The target, a DUF4265 domain-containing protein from Pseudovibrio: MTSPRDIFEISLPLNPQDWHGYTSEQVWASAVGDGRYKLENTPFFAHGLALGDVVRARKSKGKLLFEAVMTPSGHATYRIIIEDEASPEEVNQFWGRLDALGCTCEDIEGDLPLFSIDVPPGIDLDTVRARLQEGEDYGVWSFEEACCPA

The starting design, a 69-residue minibinder: MASDESIFDAIRRFRRENPDATLEEREEFVERFAAENGLDPSKFRFSQRPSADSGMTSEEIVEAWRRRR

This is the structural model for those sequences.
């Protein structure tokens, strides 16, 4: 019998007074021991969290509830919504600029045109912000910054 | 000729048309579509997590996003 890496669902509390109105968001995480978990996807609504963060979570009613970031990963988190009027060529071109820097994106389940963008450590965030802003200025997408490492 | 869809629109369309698609099927779709459009398919990840709890529709979420600015 083998039991490779276990994956868990962690509930992230959200402030329903934020623009989205949600009270919680779920993310996947792997256990690293002692009540700590490493985030395995990029949050779509929560602020101050990024892919690979090691967090503390507490078990409650069969769910894990997020409590705190224990070890920041050094990743950054951005989000975009693609504008309806943007041409496919423009969208692919502007995305290609982020791709070339090493950014990745994650789609959300459901019918939302929202994508989370992960920025691995070591990438110049001023450049990433500039590319995101260029896409917004050109009418390709709108964006937000959700987590910026110190 | 050239694609009439961005990679992001294609992902959303595939999801809508194939609600039961596995993670592997989604990755295979993106791999083909990204290659056809000169994009790196390894830059796209797919979540299989439950939806966030909310009483808002997708249209309402998009409107709320736009107003946050």
């Amino acid at each position: 019998m083998t039991s490779p890496r276990d994956i868990f669902e962690i509930s992230l509390p959200l402030n329903p007074q934020d623009w989205h109105g949600y009270t919680s968001e779920q993310v996947w995480a792997s256990a690293v021991g002692d009540g700590r978990y490493k985030l395995e996807n990029t949050p779509f609504f929560a602020h101050g969290l990024a892919l690979g963060d090691v967090v503390r979570a507490r078990k409650s009613k069969g769910k894990l509830l997020f409590e705190a970031v224990m070890t920041p990963s050094g990743h950054a988190t951005y989000r975009i919504i693609i504008e309806d009027e943007a041409s496919p060529e423009e969208v692919n071109q502007f995305w290609g600029r982020l791709d070339a820097l090493g950014c990745t994106c994650e789609d959300i389940e459901g019918d939302l045109p929202l994508f989370s963008i992960d920025v691995p450590p070591g990438i110049d965030l001023d450049t990433v912000r500039a590319r995101l802003q260029e896409g917004e200025d050109y009418g390709v997408w709108s964006f937000e910054e959700a987590c910026c490492p110190a | 000729m050239a694609s009439d869809e961005s990679i992001f629109d294609a992902i959303r369309r595939f999801r809508r048309e194939n609600p039961d698609a596995t993670l592997e099927e989604r990755e295979e779709f993106v791999e083909r579509f990204a290659a056809e459009n000169g994009l790196d398919p390894s830059k796209f990840r797919f979540s299989q997590r439950p939806s966030a709890d909310s009483g808002m529709t997708s249209e309402e979420i998009v409107e709320a996003w736009r107003r946050r600015r």

The binder spreads across several neighboring parts of the target. Its first helix meets a hydrophobic pocket near the target's Trp95 and Phe115 and an acidic stretch from Glu106 to Asp111. Its short strand pairs with the target's strand at Cys105, and its third helix lies over the target's Trp19 and Ile81. Every structure and binding outcome here is computed, and none has been measured. Each trial is compared with the reference, the best design so far.

For E5L/F8Y/R45F, predicted binding to the target is much lower. The model cannot place this variant reliably, so we have only the old contacts to go on. The binder's Glu5 is peripheral, but its Phe8 sits among the target's Ile80, Ile82, Val91, Trp95, Cys105 and Phe115, where a tyrosine hydroxyl may find no partner. Phenylalanine also cannot reproduce the binder's salt bridge from Arg45 to the target's Glu106.

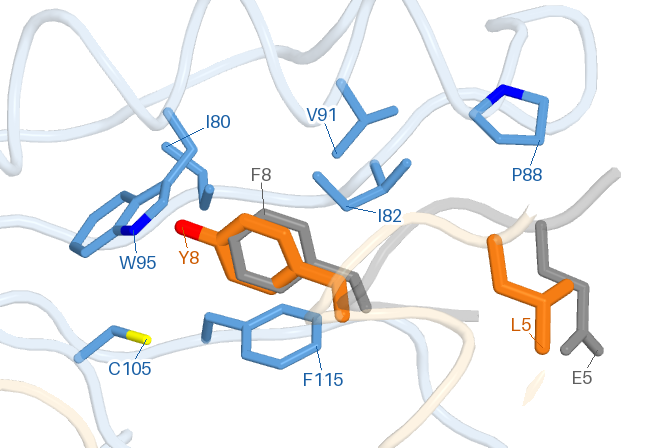
F8Y and E5L near the target's Pro88, Val91, Trp95 and Phe115, with old side chains in gray, new ones in orange and target residues in blue. Here and below, any dashes link polar atoms that lie close in one sampled model; the description keeps to bonds found in a majority of the models.

A2G/F8T/R68V, applied to this binder, yields a looser predicted binder, again without a trustworthy pose. Ala2 hardly reaches the target. Threonine is probably too small and polar for Phe8's pocket, and valine cannot keep Arg68's salt bridge to the target's Glu144.

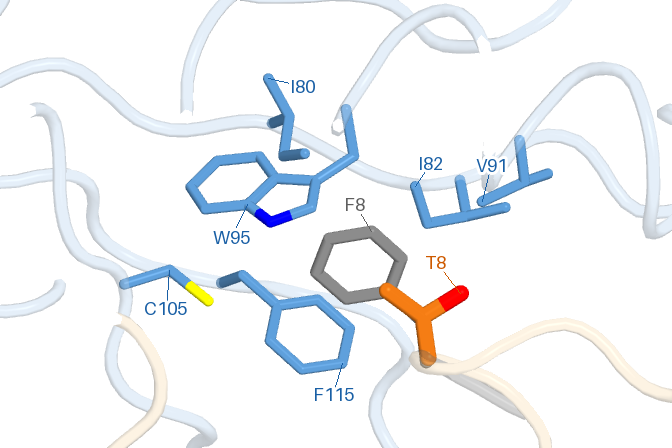
F8T among the target's Ile80, Ile82, Trp95 and Phe115.

If we introduce S6Y/L39I/M56A, the model gives much looser binding and an uncertain placement. In the reference, Ser6 rests against the target's Pro88 and Val91, Leu39 meets its Asn92 and Trp95, and Met56 only grazes the surface. A bulky tyrosine might crowd the pocket's rim, but these contacts don't single out a cause.

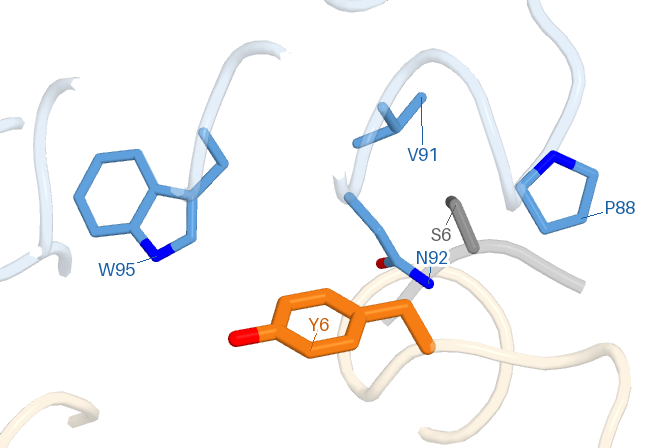
S6Y beside the target's Pro88, Val91, Asn92 and Trp95.

The effect of F8V/R49F on predicted binding is strongly detrimental, and no dependable pose emerges. Valine keeps position 8 hydrophobic but probably underfills the pocket. In the binder's loop, Phe49 cannot form Arg49's salt bridge to the target's Glu25 or its side-chain hydrogen bonds.

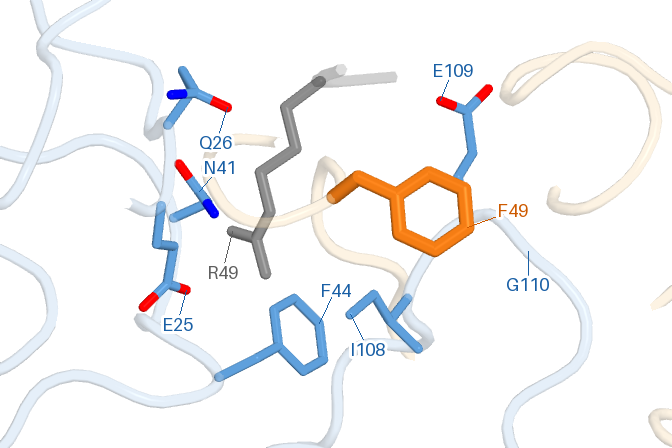
R49F near the target's Glu25, Gln26, Asn41 and Phe44, with the variant laid onto the earlier design's pose.

For M56F/R66K/R68I, predicted binding is steady. Phe56 settles against the target's His20 and Gly21, and Lys66 forms a salt bridge with its Glu83. Ile68 still touches the target's Trp19 but gives up arginine's bonds to Phe143 and Glu144. Gains and losses may cancel, and the starting design remains the reference.

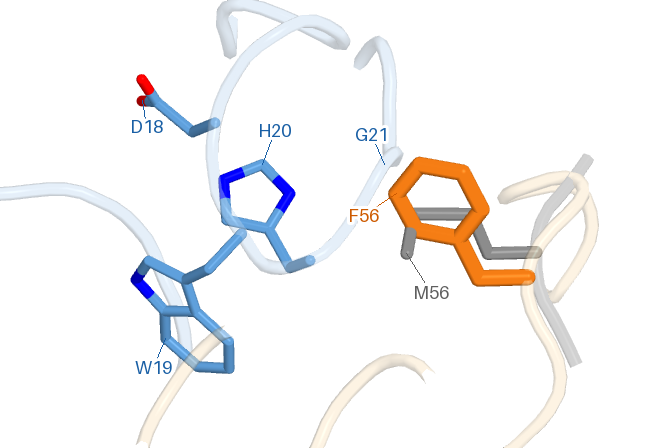
M56F beside the target's Trp19, His20 and Gly21.

S3A/S58L gives a design expected to bind more loosely. The binder's position 3 stays marginal. In the third helix, Leu58 lies against the target's Asp111 and Leu112, without serine's hydrogen bond to the Asp111 backbone. A large greasy side chain may suit this acidic loop poorly, though new contacts elsewhere leave the explanation unclear.

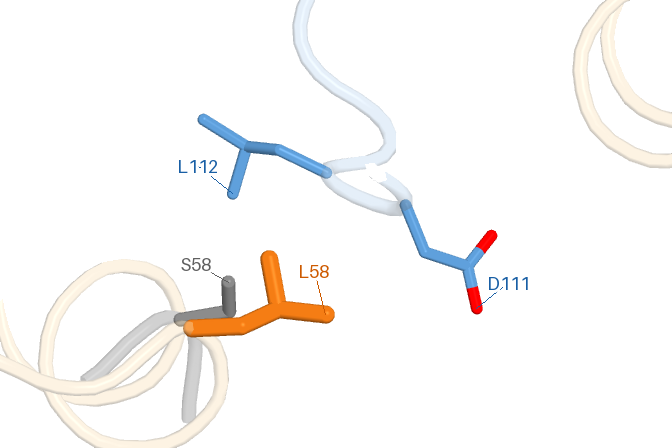
S58L next to the target's Asp111 and Leu112.

With R49D/V62F/R69L, we see looser predicted binding, and the model is unsure where the binder sits. Asp49 puts a negative charge where arginine paired with the target's Glu25, inviting repulsion. Phe62 may be too large for valine's spot against the target's Pro113, and Leu69 replaces an arginine that bonded to the target's Phe143 backbone.

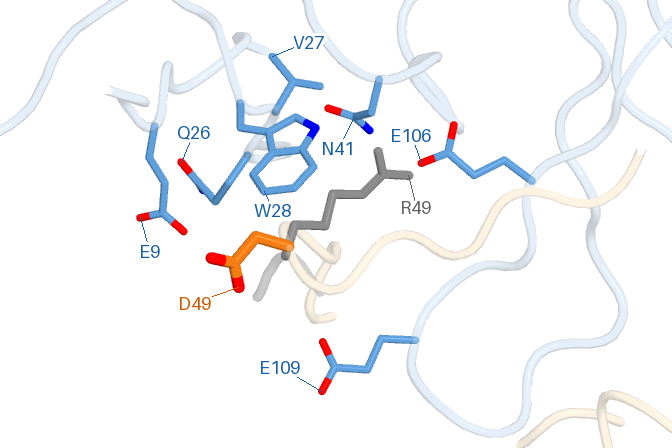
R49D near the target's Glu9, Gln26, Trp28 and Glu106.

The effect of I11K/R45K/Q48I on computed binding is detrimental. Lys11 gains a salt bridge to the target's Asp107, and Ile48 leans on its Trp28. Lys45, however, loses the hydrogen bonds to the target's Thr42 and Thr104, the salt bridge to Glu106 and the backbone pairing with Asp107. The binder's Leu39 also loses its contacts. This suggests that position 45 needs arginine's reach and multiple hydrogen-bond donors as well as its charge.

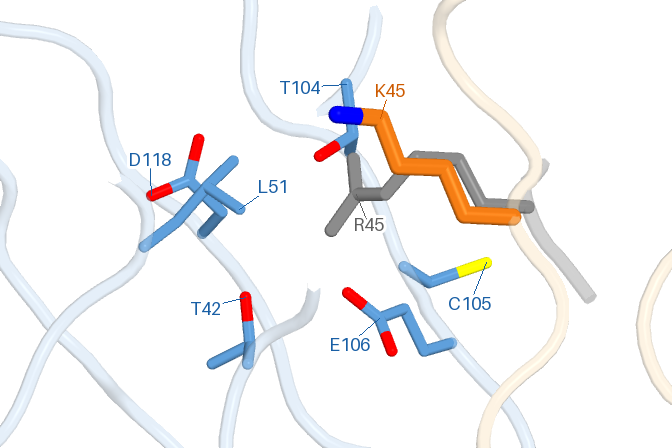
R45K beside the target's Thr42, Thr104 and Glu106.

For I7T/I61V/W65V, predicted binding is much lower, with no reliable structure. The binder's Trp65 covers a broad patch that includes the target's Trp19, Arg79, Ile81 and Phe143, and its Ile61 lies nearby against Trp19 and Leu112. Shrinking both likely leaves much of this surface bare. Ile7 bonds to the target's Asn92 through its backbone, which threonine could in principle also do.

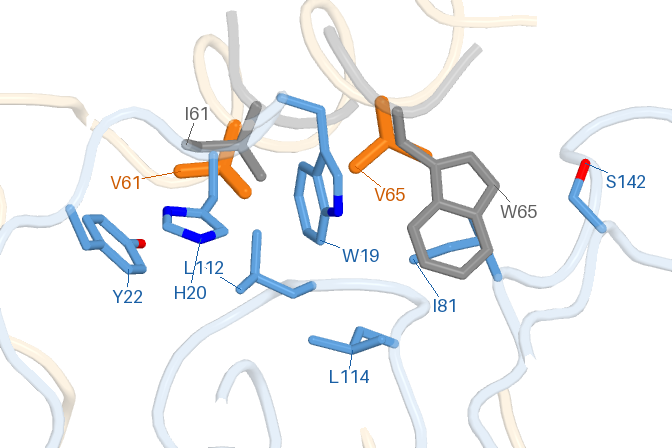
W65V and I61V near the target's Trp19, Tyr22, Ile81 and Leu112.

A2S/F8Y yields a looser predicted binder whose pose is again uncertain. Ala2 only skims the target's Glu89, so this comes close to testing Tyr8 alone. The likeliest reading is that the hydrophobic pocket resists even one added hydroxyl.

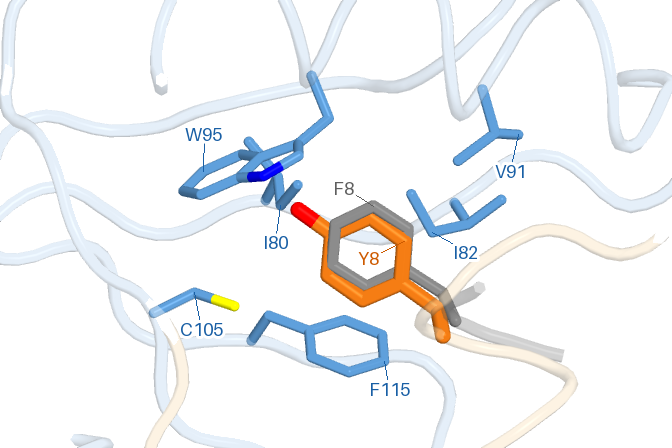
F8Y among the target's Ile80, Val91, Trp95 and Phe115.

If we introduce Q48R/W65F, the model predicts tighter binding. Position 48, previously almost out of contact, now makes a backbone hydrogen bond to the target's Trp28. Phe65 loses tryptophan's hydrogen bond to the target's Ser142 but still covers Trp19, Arg79, Ile81 and Phe143, so a smaller aromatic ring appears sufficient. We cannot divide the credit, and both mutations enter the new reference.

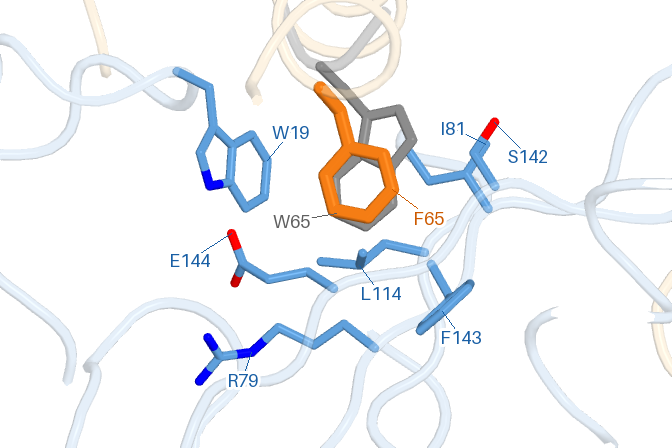
W65F against the target's Trp19, Arg79, Ile81 and Phe143.

The effect of E5S/F65H/R68F on predicted binding is strongly detrimental. The binder's position 5 remains peripheral. His65 leaves most of the patch and hydrogen bonds to the target's Glu83, while Phe68 moves into the vacated space without arginine's salt bridge to Glu144. The third helix seems to have shifted, and the binder's loop loses contacts with the target's Asn41 and Thr42. Simply having a ring in the patch is apparently not enough.

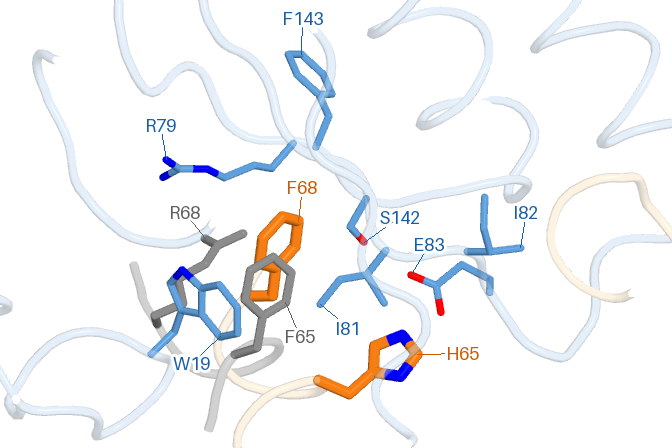
F65H and R68F near the target's Trp19, Ile81, Glu83 and Phe143, with the old binder laid onto the new pose.

For S47G/R49G/S58P, predicted binding is higher. The loop gives up its side-chain bonds, including Arg49's salt bridges to the target's Glu25 and Glu106. In exchange, Gly47 and Gly49 pair backbone to backbone with the target's Asp107 and Gln26, and the binder's Arg48 gains a salt bridge to Glu9. Pro58 only brushes the target. Glycine's flexibility plausibly lets the loop settle closer, though no mutation is isolated. All three carry forward.

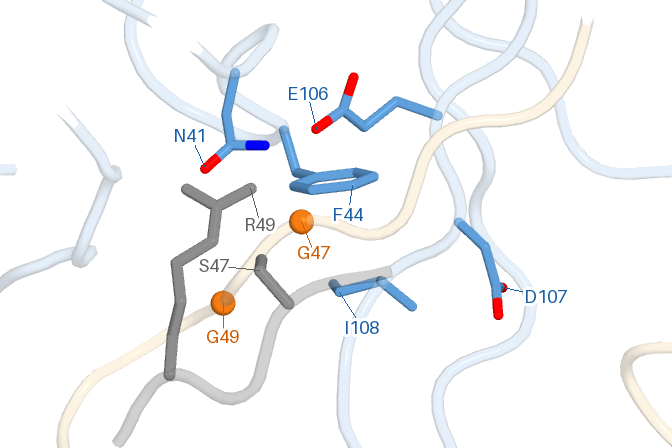
R49G and S47G near the target's Asn41, Phe44, Glu106 and Asp107, with the old binder laid onto the new pose.

R45Q/G49H/V62I, applied to this reference, yields a much looser predicted binder. Gln45 keeps the strand pairing but loses the bonds to the target's Thr42, Thr104 and Glu106, echoing Lys45. His49 meets the target's Phe44 and Ile108 and drops the backbone bond to Gln26. Ile62 touches the same residues as valine, so the first two mutations are the likelier causes.

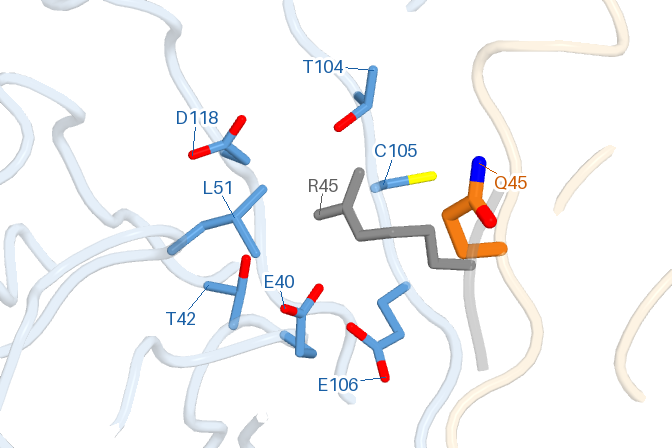
R45Q beside the target's Thr42, Thr104 and Glu106.

If we introduce E27D/F46V/V62A, we see tighter predicted binding. The binder's position 27 has no lasting target contact, Val46 makes less contact than phenylalanine did, and Ala62 still meets the target's Ile81 and Pro113. The mutated residues' contacts don't explain the gain. Smaller side chains may let the binder reseat, since its Arg16 now forms a salt bridge with the target's Asp111. This variant becomes the reference.

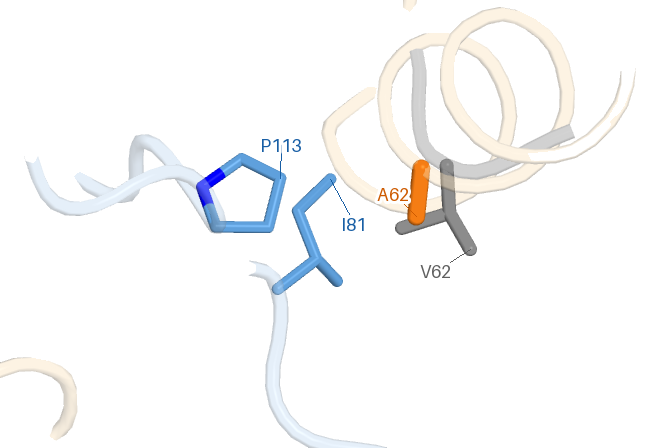
V62A against the target's Ile81 and Pro113.

The effect of S54P/A62I/F65W on predicted binding is detrimental. Pro54 adds contact with the target's Gly21, and Trp65 recovers the hydrogen bond to its Ser142. Ile62 trades the target's Ile81 for Leu112, while the binder's Pro58 and Ile61 lose contacts with Asp111 and Pro113. Two larger side chains may nudge the third helix out of position.

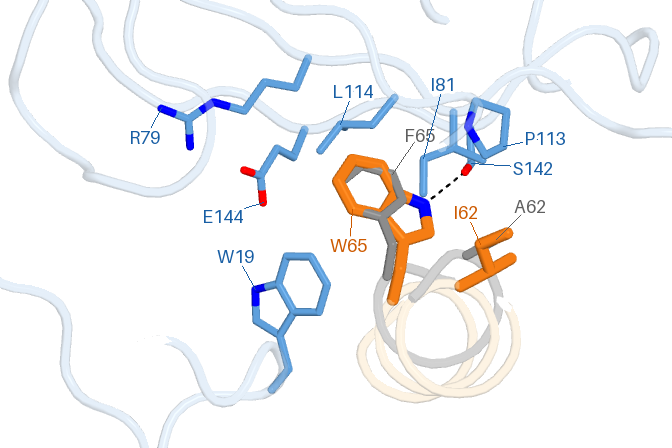
F65W and A62I near the target's Trp19, Ile81, Pro113 and Ser142.

For F8R/G47A/P50I, predicted binding is much lower, and the model finds no convincing placement. Arg8 would bury a charge in the hydrophobic pocket, which is probably costly. Ala47 may also disturb the backbone pairing with the target's Asp107, and Ile50 replaces a proline nestled against its Tyr22, Glu25 and Phe45.

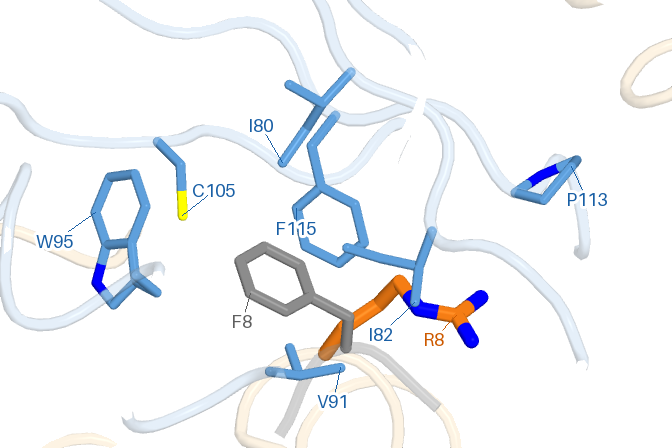
F8R among the target's Ile80, Ile82, Trp95 and Phe115.

R12K/D40E yields a much looser predicted binder, although both charges are conserved. Arg12 reaches the target's Asp111 while lying across Pro113 and Phe115. Lys12 turns to Asp107 instead and loses the Pro113 contact, and the binder's Ile11 and Arg15 lose contacts along the same acidic stretch. Glu40 presses against the target's Asp99, another acid. Either change could be responsible.

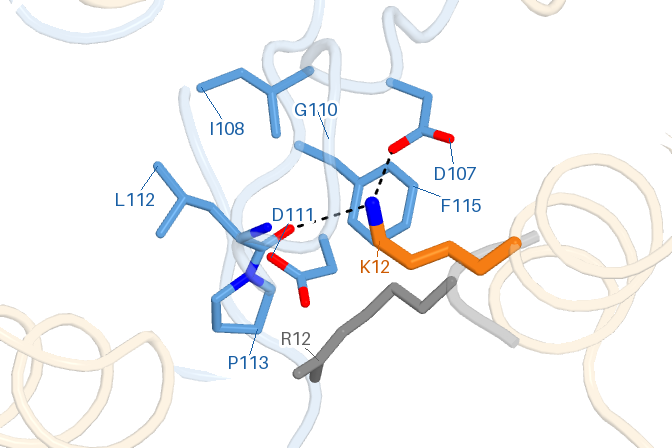
R12K near the target's Asp107, Asp111, Pro113 and Phe115.

The best design carries E27D/F46V/S47G/Q48R/R49G/S58P/V62A/W65F. It is predicted to bind far better than the start, and its interface is modelled with confidence.

Its sequence: MASDESIFDAIRRFRRENPDATLEERDEFVERFAAENGLDPSKFRVGRGPSADSGMTPEEIAEAFRRRR

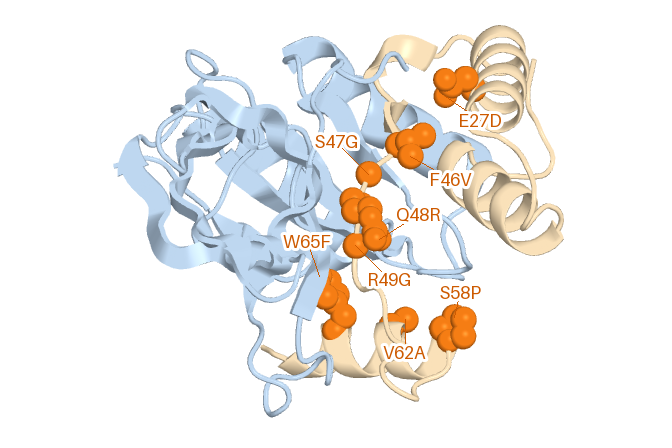
The final complex, with the target in pale blue, the binder in pale orange and side chains that differ from the start as orange spheres.

The predictions favor a binder with two aromatic anchors. Phe8 fills the target's pocket around Trp95 and Phe115, and every variant with a smaller, more polar or charged residue there fares worse. Phe65 covers the patch around the target's Trp19 and Ile81, with a small neighbor such as Ala62. Tryptophan also fits that patch, while variants with valine or histidine do much worse.

Between the anchors, the target's acidic stretch appears to want arginines: Arg12 and Arg16 for its Asp111, Arg15 for Asp107, and Arg45 for Glu106 and Thr104. The binder's strand should keep its backbone pairing with the target's Cys105 and Asp107, and the following loop does best with Gly47 and Gly49 flanking an Arg48 that reaches the target's Glu9. Since mutations always came in groups, the cautions are inferences: avoid lysine as a stand-in at binder positions 12 and 45, acids facing the target's acids, and added bulk at position 62.